# Reading an antibody interface with SdhE, swap by swap

We began with an antibody Fv seated against helices and loops of SdhE, an FAD assembly factor from Gammaproteobacteria.

The starting design: VH: EVQLQESGPGLVQPSQSLSITCTVSGFSLSSYSVHWVRQSPGKGLEWLGVIMWNGETFYNAAFISRLSISKDNSKSQVFFKMNSLQTNDTAIYFCVRSGNSGHLLDYWGQGTLVTVSA VL: DVLMTQTPLSLPVSLGDQASISCRSSQTLLFGSGTSYLEWYLQKPGQSPKLLIYKASNRASGVPDRFSGSGSGTDFTLKISRVEAADLGVYYCFQDFTPPLTFGGGTKLEIK

The target: MSQDKYDLRKIKWRSRRGMRELDQLCDNYLENYFEKAPDEEKDLYLSLLDMQDPELYALLMHKAPYPNEAIKALVLKMNPHLLED

Predicted complex (target, then binder):
Amino acid sequence: MSQDKYDLRKIKWRSRRGMRELDQLCDNYLENYFEKAPDEEKDLYLSLLDMQDPELYALLMHKAPYPNEAIKALVLKMNPHLLED
Amino acid sequence: EVQLQESGPGLVQPSQSLSITCTVSGFSLSSYSVHWVRQSPGKGLEWLGVIMWNGETFYNAAFISRLSISKDNSKSQVFFKMNSLQTNDTAIYFCVRSGNSGHLLDYWGQGTLVTVSA
Amino acid sequence: DVLMTQTPLSLPVSLGDQASISCRSSQTLLFGSGTSYLEWYLQKPGQSPKLLIYKASNRASGVPDRFSGSGSGTDFTLKISRVEAADLGVYYCFQDFTPPLTFGGGTKLEIK
């Protein structure tokens, strides 16, 4: 169950949103953070992949409020340019 | 308005190559992916492959040896090429945009009929 | 490859009837803890397929609420509460969970 849940091939397929901005942020996270992340953070990332692209875009670009601190921390890992603004 | 339109040869002889151009409007190929799907009486709807916004391609393994998908973002065109056609490749060929969640096939072209006949 | 099996192949109805179409996948379409990546399409004669339901149960924009999708994992159902003439055609289930993306064989909804 948990090994299938974190199968990178399936996660990469689901991470491909078909929009440049989203795909770049998801690829950055998968390449640099996902495998090293604790299971709670992995589960949170998977839950973001269930969002529709407009909602996900608004969250990852900080056009919508963060629902909680865990999502905020994940978003800042995925899109570190938000720290520069 | 999102639109996709396929332009193909109509009739192809066995063993020849098929080329179809998909012209899109209402969205950018640099931001969205385009899939190819065909429909035939014997096999129904079959997914053939996708070209992603960044040019990366994924092909159905059954077609990978003879299928090539490419695009020209500046012309808003996606190009489908399939080699070594046989009569069972007779089908309506669709180009299809993926929408929400990256792989949802939300906008379909009208399709172009390709008949493979001696 | 994920095999998508639809039943029935043909569904004759009278207008106003309820219709129910089944789709089973050879492996789970449930991603993570929450979402099954199963769609339903309707293809009317001479037209391209049109999206009805995405992620098993969500109606696409403009789809009447007499269409409902349900199920999770491997077993899915499309229901039409009161069939109208505009609903006739071939219904396909489809998975976008993993490549190759695959369709069911279709269910033809037709008048008795």
């Amino acid at each position: 169950m948990s090994q299938d849940k974190y199968d990178l091939r399936k996660i990469k397929w689901r991470s491909r949103r078909g929009m440049r901005e989203l795909d770049q942020l998801c690829d950055n996270y998968l390449e640099n953070y996902f495998e090293k992340a604790p299971d709670e953070e992995k589960d949170l990332y998977l839950s973001l992949l269930d969002m529709q692209d407009p909602e996900l875009y608004a969250l990852l670009m900080h056009k919508a409020p963060y629902p909680n601190e865990a999502i905020k921390a994940l978003v800042l890992k995925m899109n570190p340019h938000l720290l520069e603004d | 308005e999102v639109q996709l339109q396929e332009s193909g040869p109509g009739l192809v002889q066995p063993s020849q190559s098929l080329s179809i151009t998909c012209t899109v409007s209402g969205f950018s190929l640099s931001s969205y992916s385009v899939h190819w799907v065909r429909q035939s009486p014997g096999k129904g709807l079959e997914w053939l492959g996708v070209i992603m916004w960044n040019g990366e391609t994924f092909y159905n393994a059954a077609f990978i040896s003879r299928l090539s998908i490419s695009k020209d973002n500046s012309k808003s065109q996606v190009f489908f090429k399939m080699n070594s056609l046989q009569t069972n490749d007779t089908a309506i060929y669709f180009c299809v945009r993926s929408g929400n969640s990256g792989h949802l096939l939300d906008y379909w072209g009208q399709g172009t009929l390709v008949t493979v006949s001696a | 490859d994920v095999l998508m099996t639809q039943t029935p192949l043909s569904l004759p109805v009278s207008l106003g009837d309820q219709a129910s179409i089944s789709c089973r996948s050879s492996q789970t379409l449930l991603f993570g803890s929450g979402t099954s990546y199963l769609e339903w399409y309707l293809q009317k004669p001479g037209q391209s397929p049109k999206l009805l339901i995405y992620k098993a149960s969500n109606r696409a924009s403009g789809v009447p609420d007499r269409f409902s999708g349900s199920g999770s994992g491997t077993d899915f159902t499309l229901k039409i509460s009161r069939v109208e003439a505009a609903d006739l055609g071939v219904y396909y289930c489809f998975q976008d969970f993993t490549p190759p993306l695959t369709f069911g064989g279709g269910t033809k909804l037709e008048i008795k």

Every structure and every effect on binding here was a computer prediction, never a measurement. I'll mark heavy- and light-chain residues H: and L:, numbered sequentially along each chain, and leave target residues unprefixed.

In the starting model, H:F58, H:H103, L:P99 and L:L101 gathered around W13. H:E56 formed a salt bridge with R16, while H:W53 lay against R20 and hydrogen-bonded to D23. L:F31 nestled among I11, R14, L46 and L49, and L:Y37 rested on R14 while hydrogen-bonding to D50.

## Mutant 1

We start with H:S31→W / H:G102→W / L:K55→R / L:D96→Q. The serine had grazed G18 and the glycine R17; the lysine had bonded to D50's backbone, and the aspartate's backbone to W13 and R14.

Predicted affinity was essentially unchanged. H:W102 reached D50, M51 and Q52, and the light-chain bonds survived, at L:Q96 presumably because they used its backbone.

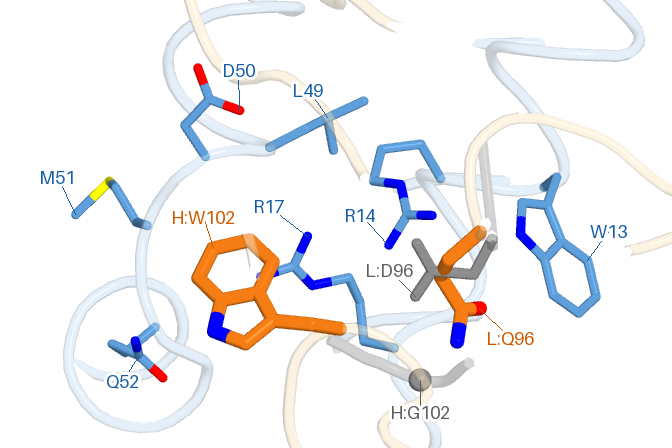
H:G102→W / L:D96→Q near W13, R14 and Q52, with old side chains gray, new ones orange and target residues blue. Each close-up shows one of several predicted models, with close polar atoms joined by dashes; the discussion ignores those that don't recur across predictions.

## Mutant 2

Next came H:G99→S / H:H103→R / L:F97→V. The glycine had skirted R17, the histidine had bonded to the backbones of W13 and R16, and the phenylalanine had leaned on K10.

The prediction stayed level. L:V97 still met K10, and H:R103 kept the backbone bonds. New heavy-chain bonds to R17 and G18 may have offset its positive charge near R14 and R17.

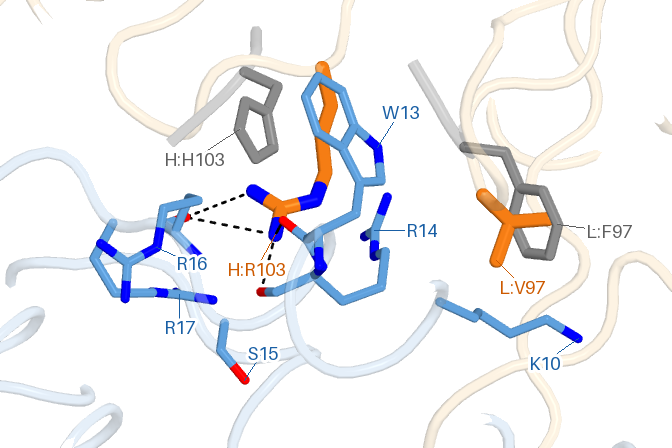
H:H103→R / L:F97→V with K10, W13, R14 and R17.

## Mutant 3

Consider H:S30→D / H:G99→S / L:L101→W. The serine's backbone had bonded to R20, the glycine had brushed R17, and the leucine had pressed against W13.

The predicted loss was large, and the model found no reliable placement. I suspect crowding at W13, though no swap was isolated.

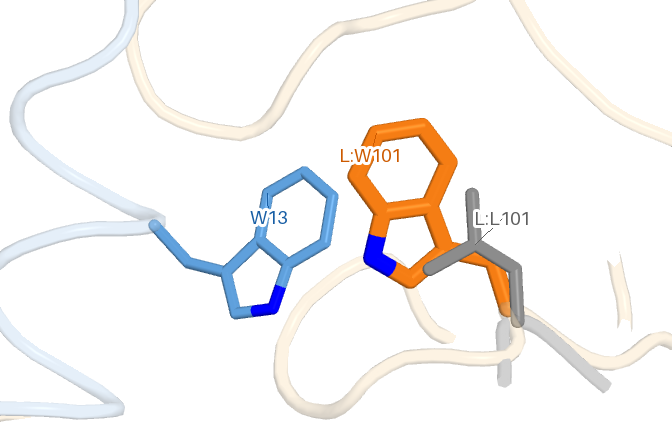
L:L101→W beside W13.

## Mutant 4

H:Y32→L / H:G102→V / L:Y37→M replaced residues glancing off G18 and R17, plus the tyrosine spanning R14 and D50.

Predicted binding held steady. H:V102 settled against R16 and R17, and L:M37 stayed on R14. New bonds from L:S33 to D50 perhaps compensated for the missing hydroxyl.

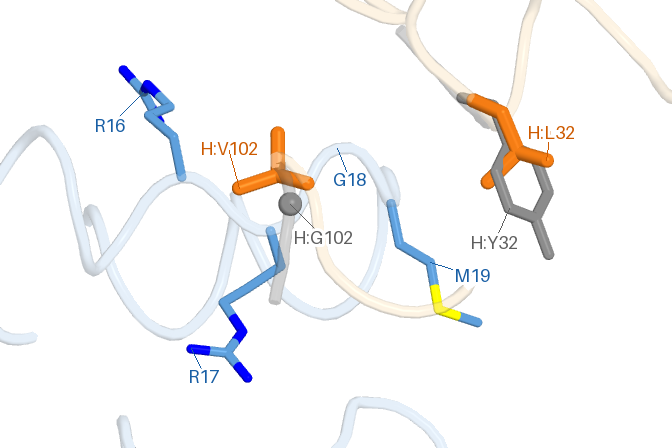
H:G102→V / H:Y32→L along R16, R17, G18 and M19.

## Mutant 5

In H:Y32→W / H:S101→Y / H:G102→A, the old residues had only skimmed the target, near G18, Q52 and R17 respectively.

There was no clear predicted gain or loss. Yet H:W32 reached M19, and H:A102 met R16 and R17. Extra contact alone was apparently not enough.

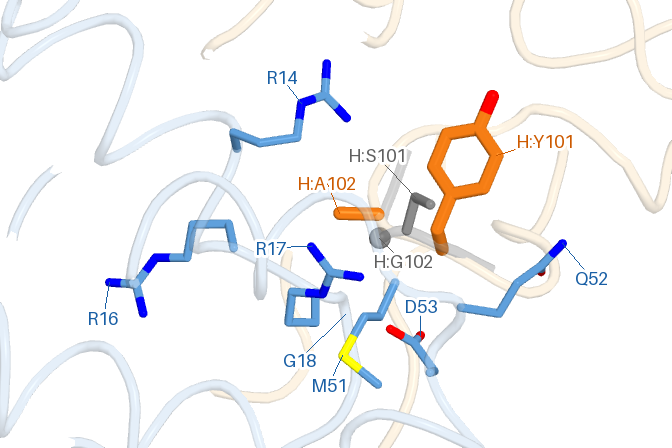
H:G102→A / H:S101→Y among R14, R16, R17 and Q52.

## Mutant 6

Now take L:F31→W / L:D96→L / L:F97→H. L:F31 had occupied the patch around I11, L46 and L49, the aspartate's backbone had held W13 and R14, and L:F97 had touched K10.

Predicted affinity was lower, with the pose uncertain. Tryptophan may have been too bulky for that patch.

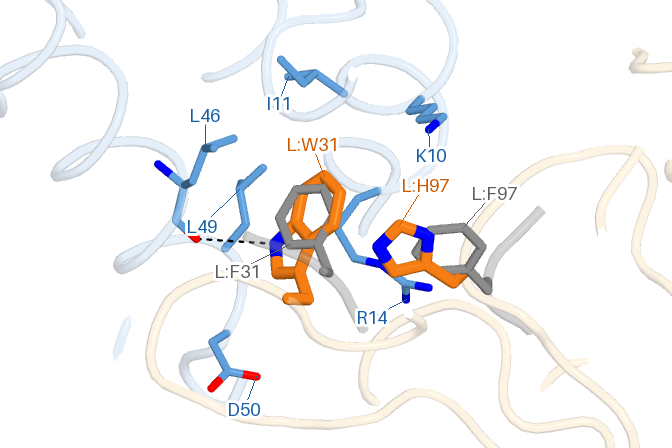
L:F31→W / L:F97→H with K10, I11, L46 and L49.

## Mutant 7

L:G34→R / L:Y37→E / L:L101→W changed a glycine grazing D50, the tyrosine on R14 and D50, and the leucine on W13.

This brought a large predicted loss and no dependable pose. Glutamate might have repelled D50, and tryptophan might again have crowded W13.

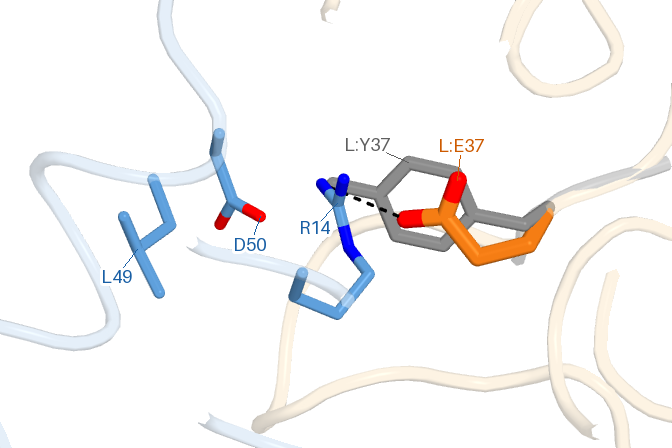
L:Y37→E near R14, L49 and D50.

## Mutant 8

Then came H:G99→A / L:G34→T / L:D96→G / L:F97→I. The glycines had brushed R17 and D50 respectively, the aspartate's backbone had bonded to W13 and R14, and the phenylalanine had met K10.

Predicted affinity hardly moved. L:G96 retained the W13 bond and L:I97 shifted onto R14, suggesting that neither original side chain was essential.

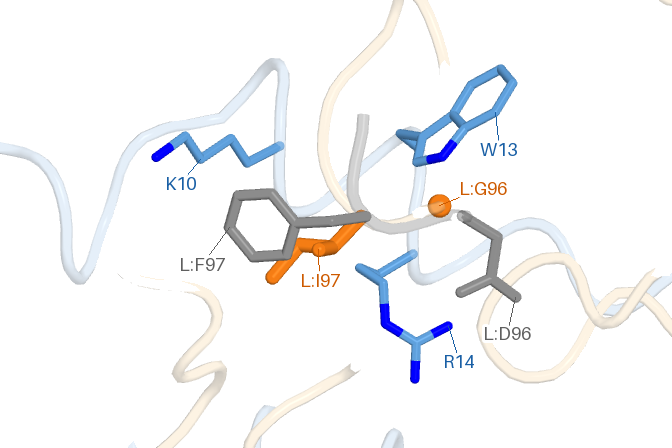
L:F97→I / L:D96→G with K10, W13 and R14.

## Mutant 9

What about H:M52→F / H:F58→Y / H:S101→E / L:F97→V? In order, the old residues had rested on R16, rested on W13, skimmed R14 and Q52, and leaned on K10.

This was a predicted gain, and it became the running best. H:F52 lay against R16, H:E101 came loosely near R16 and R17, and H:Y58 and L:V97 made only faint contact. An aromatic face on arginine, or an acid near that basic stretch, could have helped; we cannot separate them.

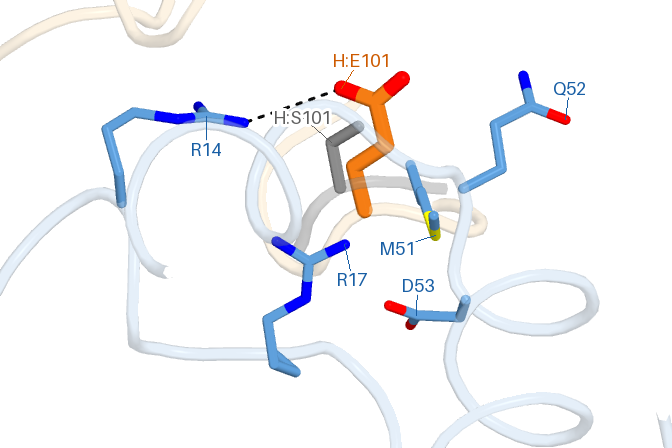
H:S101→E among R14, R17, Q52 and D53.

## Mutant 10

On that new background came H:V50→A / L:Y37→N / L:V97→Y. H:V50 had touched W13, the tyrosine had engaged R14, L49 and D50, and L:V97 had grazed K10.

Predicted affinity fell. L:Y97 gained packing against K10, but H:A50 lost W13, and L:N37 bonded only to R14. The shortened side chains probably covered too little of the target.

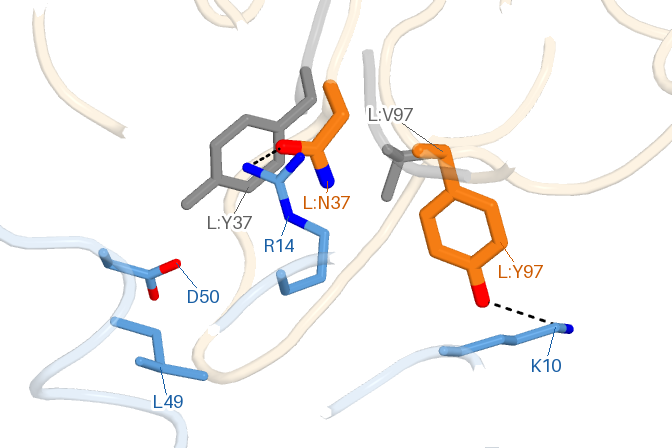
L:Y37→N / L:V97→Y with K10, R14, L49 and D50.

## Mutant 11

H:F52→W / H:G102→R / L:G34→S altered the ring on R16, a glycine just reaching D53, and another without stable contact.

The result was a predicted loss. Although H:W52 added W13, H:R102 sat close to R14 and R17, making charge repulsion a plausible cause.

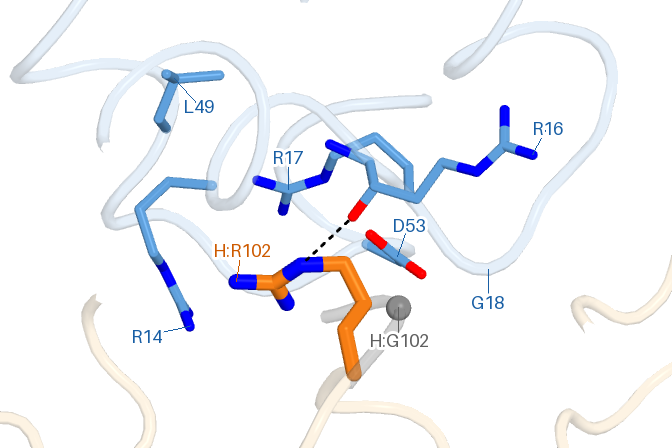
H:G102→R near R14, R16 and R17.

## Mutant 12

Here we had H:S30→I / H:H103→W / L:F31→Y / L:Y37→R. The serine had grazed R20, the histidine had lain on W13 and R14, the phenylalanine had covered the I11 patch, and the tyrosine had bridged R14 and D50.

Predicted affinity was far lower. H:W103 still engaged W13, but L:Y31 let go of K10, I11 and L46, while L:R37 lost D50 and sat beside R14. Poorer packing and repulsion likely combined.

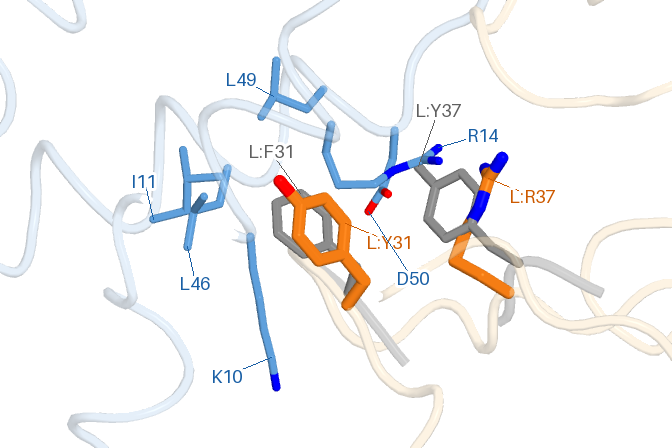
L:F31→Y / L:Y37→R with I11, R14, L46 and D50.

## Mutant 13

L:S33→K / L:T98→S / L:P99→G replaced a serine whose backbone bonded to D50, a threonine brushing W13, and a proline seated against W13.

A predicted loss followed. L:K33 kept its bond and L:S98 met K10, but L:G99 scarcely reached W13, and L:D96 lost its bond there. Removing proline may have loosened the loop.

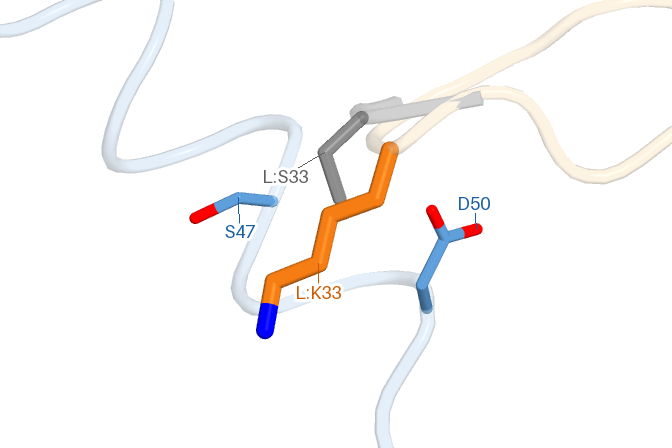
L:S33→K beside S47 and D50.

## Mutant 14

Before L:G34→L / L:Y54→R / L:L101→F, the glycine had lacked lasting contact, the framework tyrosine had rested on Q52, and the leucine on W13.

Predicted affinity came out lower. L:R54 largely released Q52, L:S33 lost its backbone bond to D50, and L:F101 stayed on W13. Either weakened contact could have contributed, as could the larger ring.

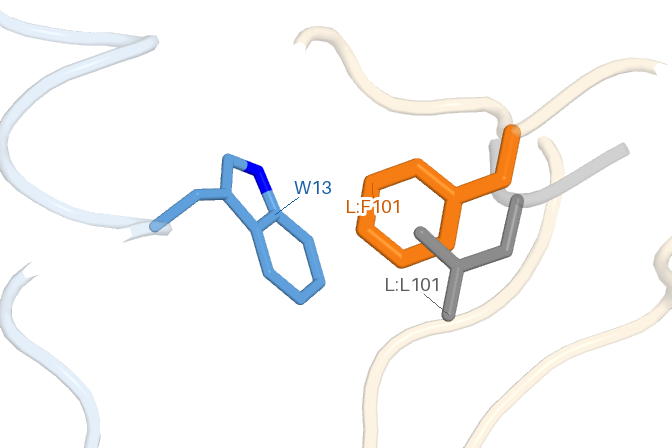
L:L101→F beside W13.

## Mutant 15

H:S31→D / H:N100→D / H:G102→N changed residues with only glancing contacts: the serine near G18, the asparagine near R17 and D53, and the glycine near D53.

Predicted affinity was higher, giving a new running best. H:N102 packed against R16 and R17 and bonded to R16's backbone. The aspartates hardly made contact, though their charge may have suited this arginine-rich surface.

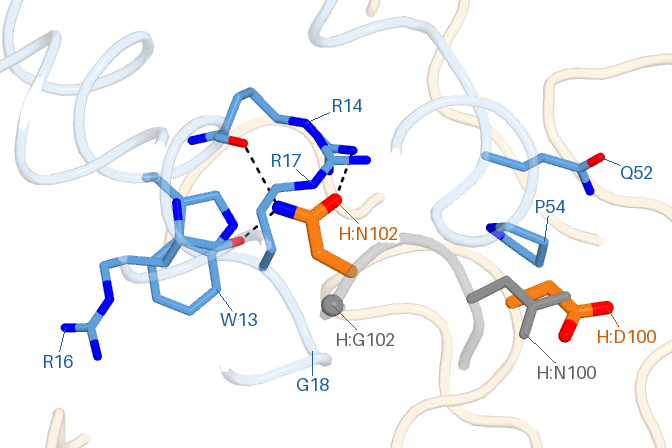
H:G102→N / H:N100→D with R16, R17 and Q52.

## Mutant 16

From there came L:F31→D / L:S33→P / L:Y37→N. The phenylalanine had covered the hydrophobic patch, the serine had bonded to D50, and the tyrosine had held R14 and D50.

The predicted loss was steep, leaving no trustworthy pose. Plausibly, aspartate suited the greasy patch poorly, while proline could not donate the serine's hydrogen bonds.

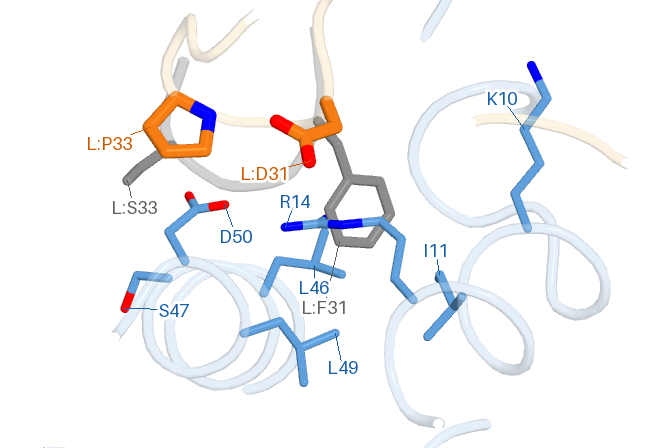
L:F31→D / L:S33→P near I11, L46, L49 and D50.

## Mutant 17

H:D31→H / H:E56→D / L:T98→V exchanged an aspartate skimming G18, the glutamate paired with R16, and a threonine against K10.

A predicted gain made this the running best. H:D56 preserved the salt bridge, H:H31 stayed peripheral, and L:V98 lay against both R9 and K10. That broader packing may have helped, though the swaps were not tested separately.

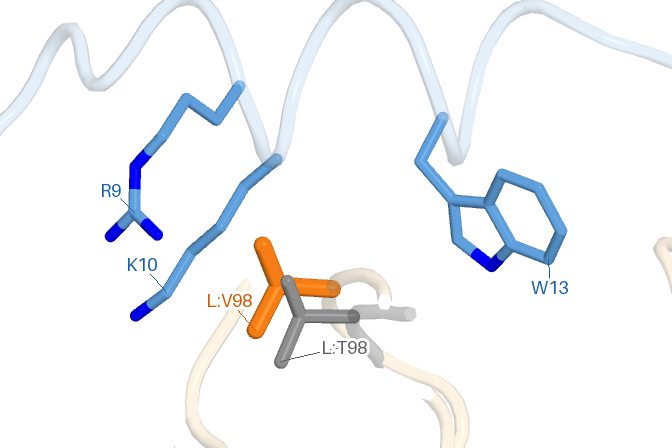
L:T98→V with R9, K10 and W13.

## What the predictions favored

Mutant 17 was the best overall, building on mutants 9 and 15. Its predicted affinity was far higher than the starting design's, with moderate confidence in the modelled interface.

Its sequence: VH: EVQLQESGPGLVQPSQSLSITCTVSGFSLSHYSVHWVRQSPGKGLEWLGVIFWNGDTYYNAAFISRLSISKDNSKSQVFFKMNSLQTNDTAIYFCVRSGDENHLLDYWGQGTLVTVSA VL: DVLMTQTPLSLPVSLGDQASISCRSSQTLLFGSGTSYLEWYLQKPGQSPKLLIYKASNRASGVPDRFSGSGSGTDFTLKISRVEAADLGVYYCFQDVVPPLTFGGGTKLEIK

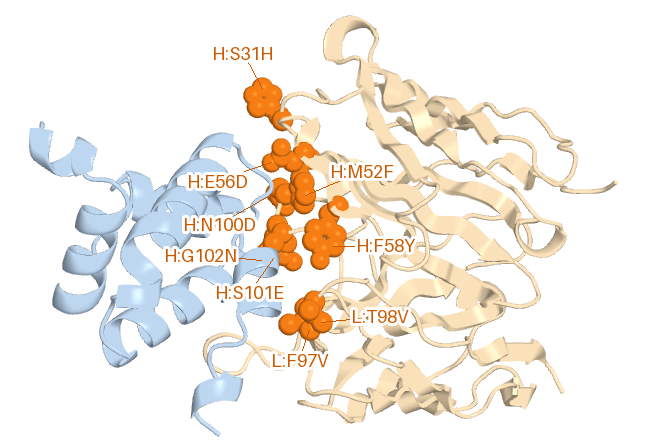
The final complex, with the target pale blue, the binder pale orange and side chains changed from the start as orange spheres.

So what did SdhE want? The predictions favored a snug enclosure for W13, built from H:W47, H:V50, H:F52, H:H103, L:P99 and L:L101. They favored phenylalanine at L:31 for the hydrophobic patch, and a long, uncharged side chain at L:37, tyrosine or methionine, against R14, with L:S33, L:T35 and L:K55 hydrogen-bonding to D50. Around R16 and R17, the favored combination had an aromatic at H:52, an acid at H:56 and neutral asparagine at H:102, beside acidic H:D100 and H:E101. H:W53 held D23 but was never varied.

The predictions argued against replacing L:F31 or L:P99, enlarging L:L101, putting a short or charged residue at L:37, and placing arginine at H:102. Both swaps of H:S30 also accompanied large predicted losses. Because swaps always came in groups, each of these lessons remains an inference.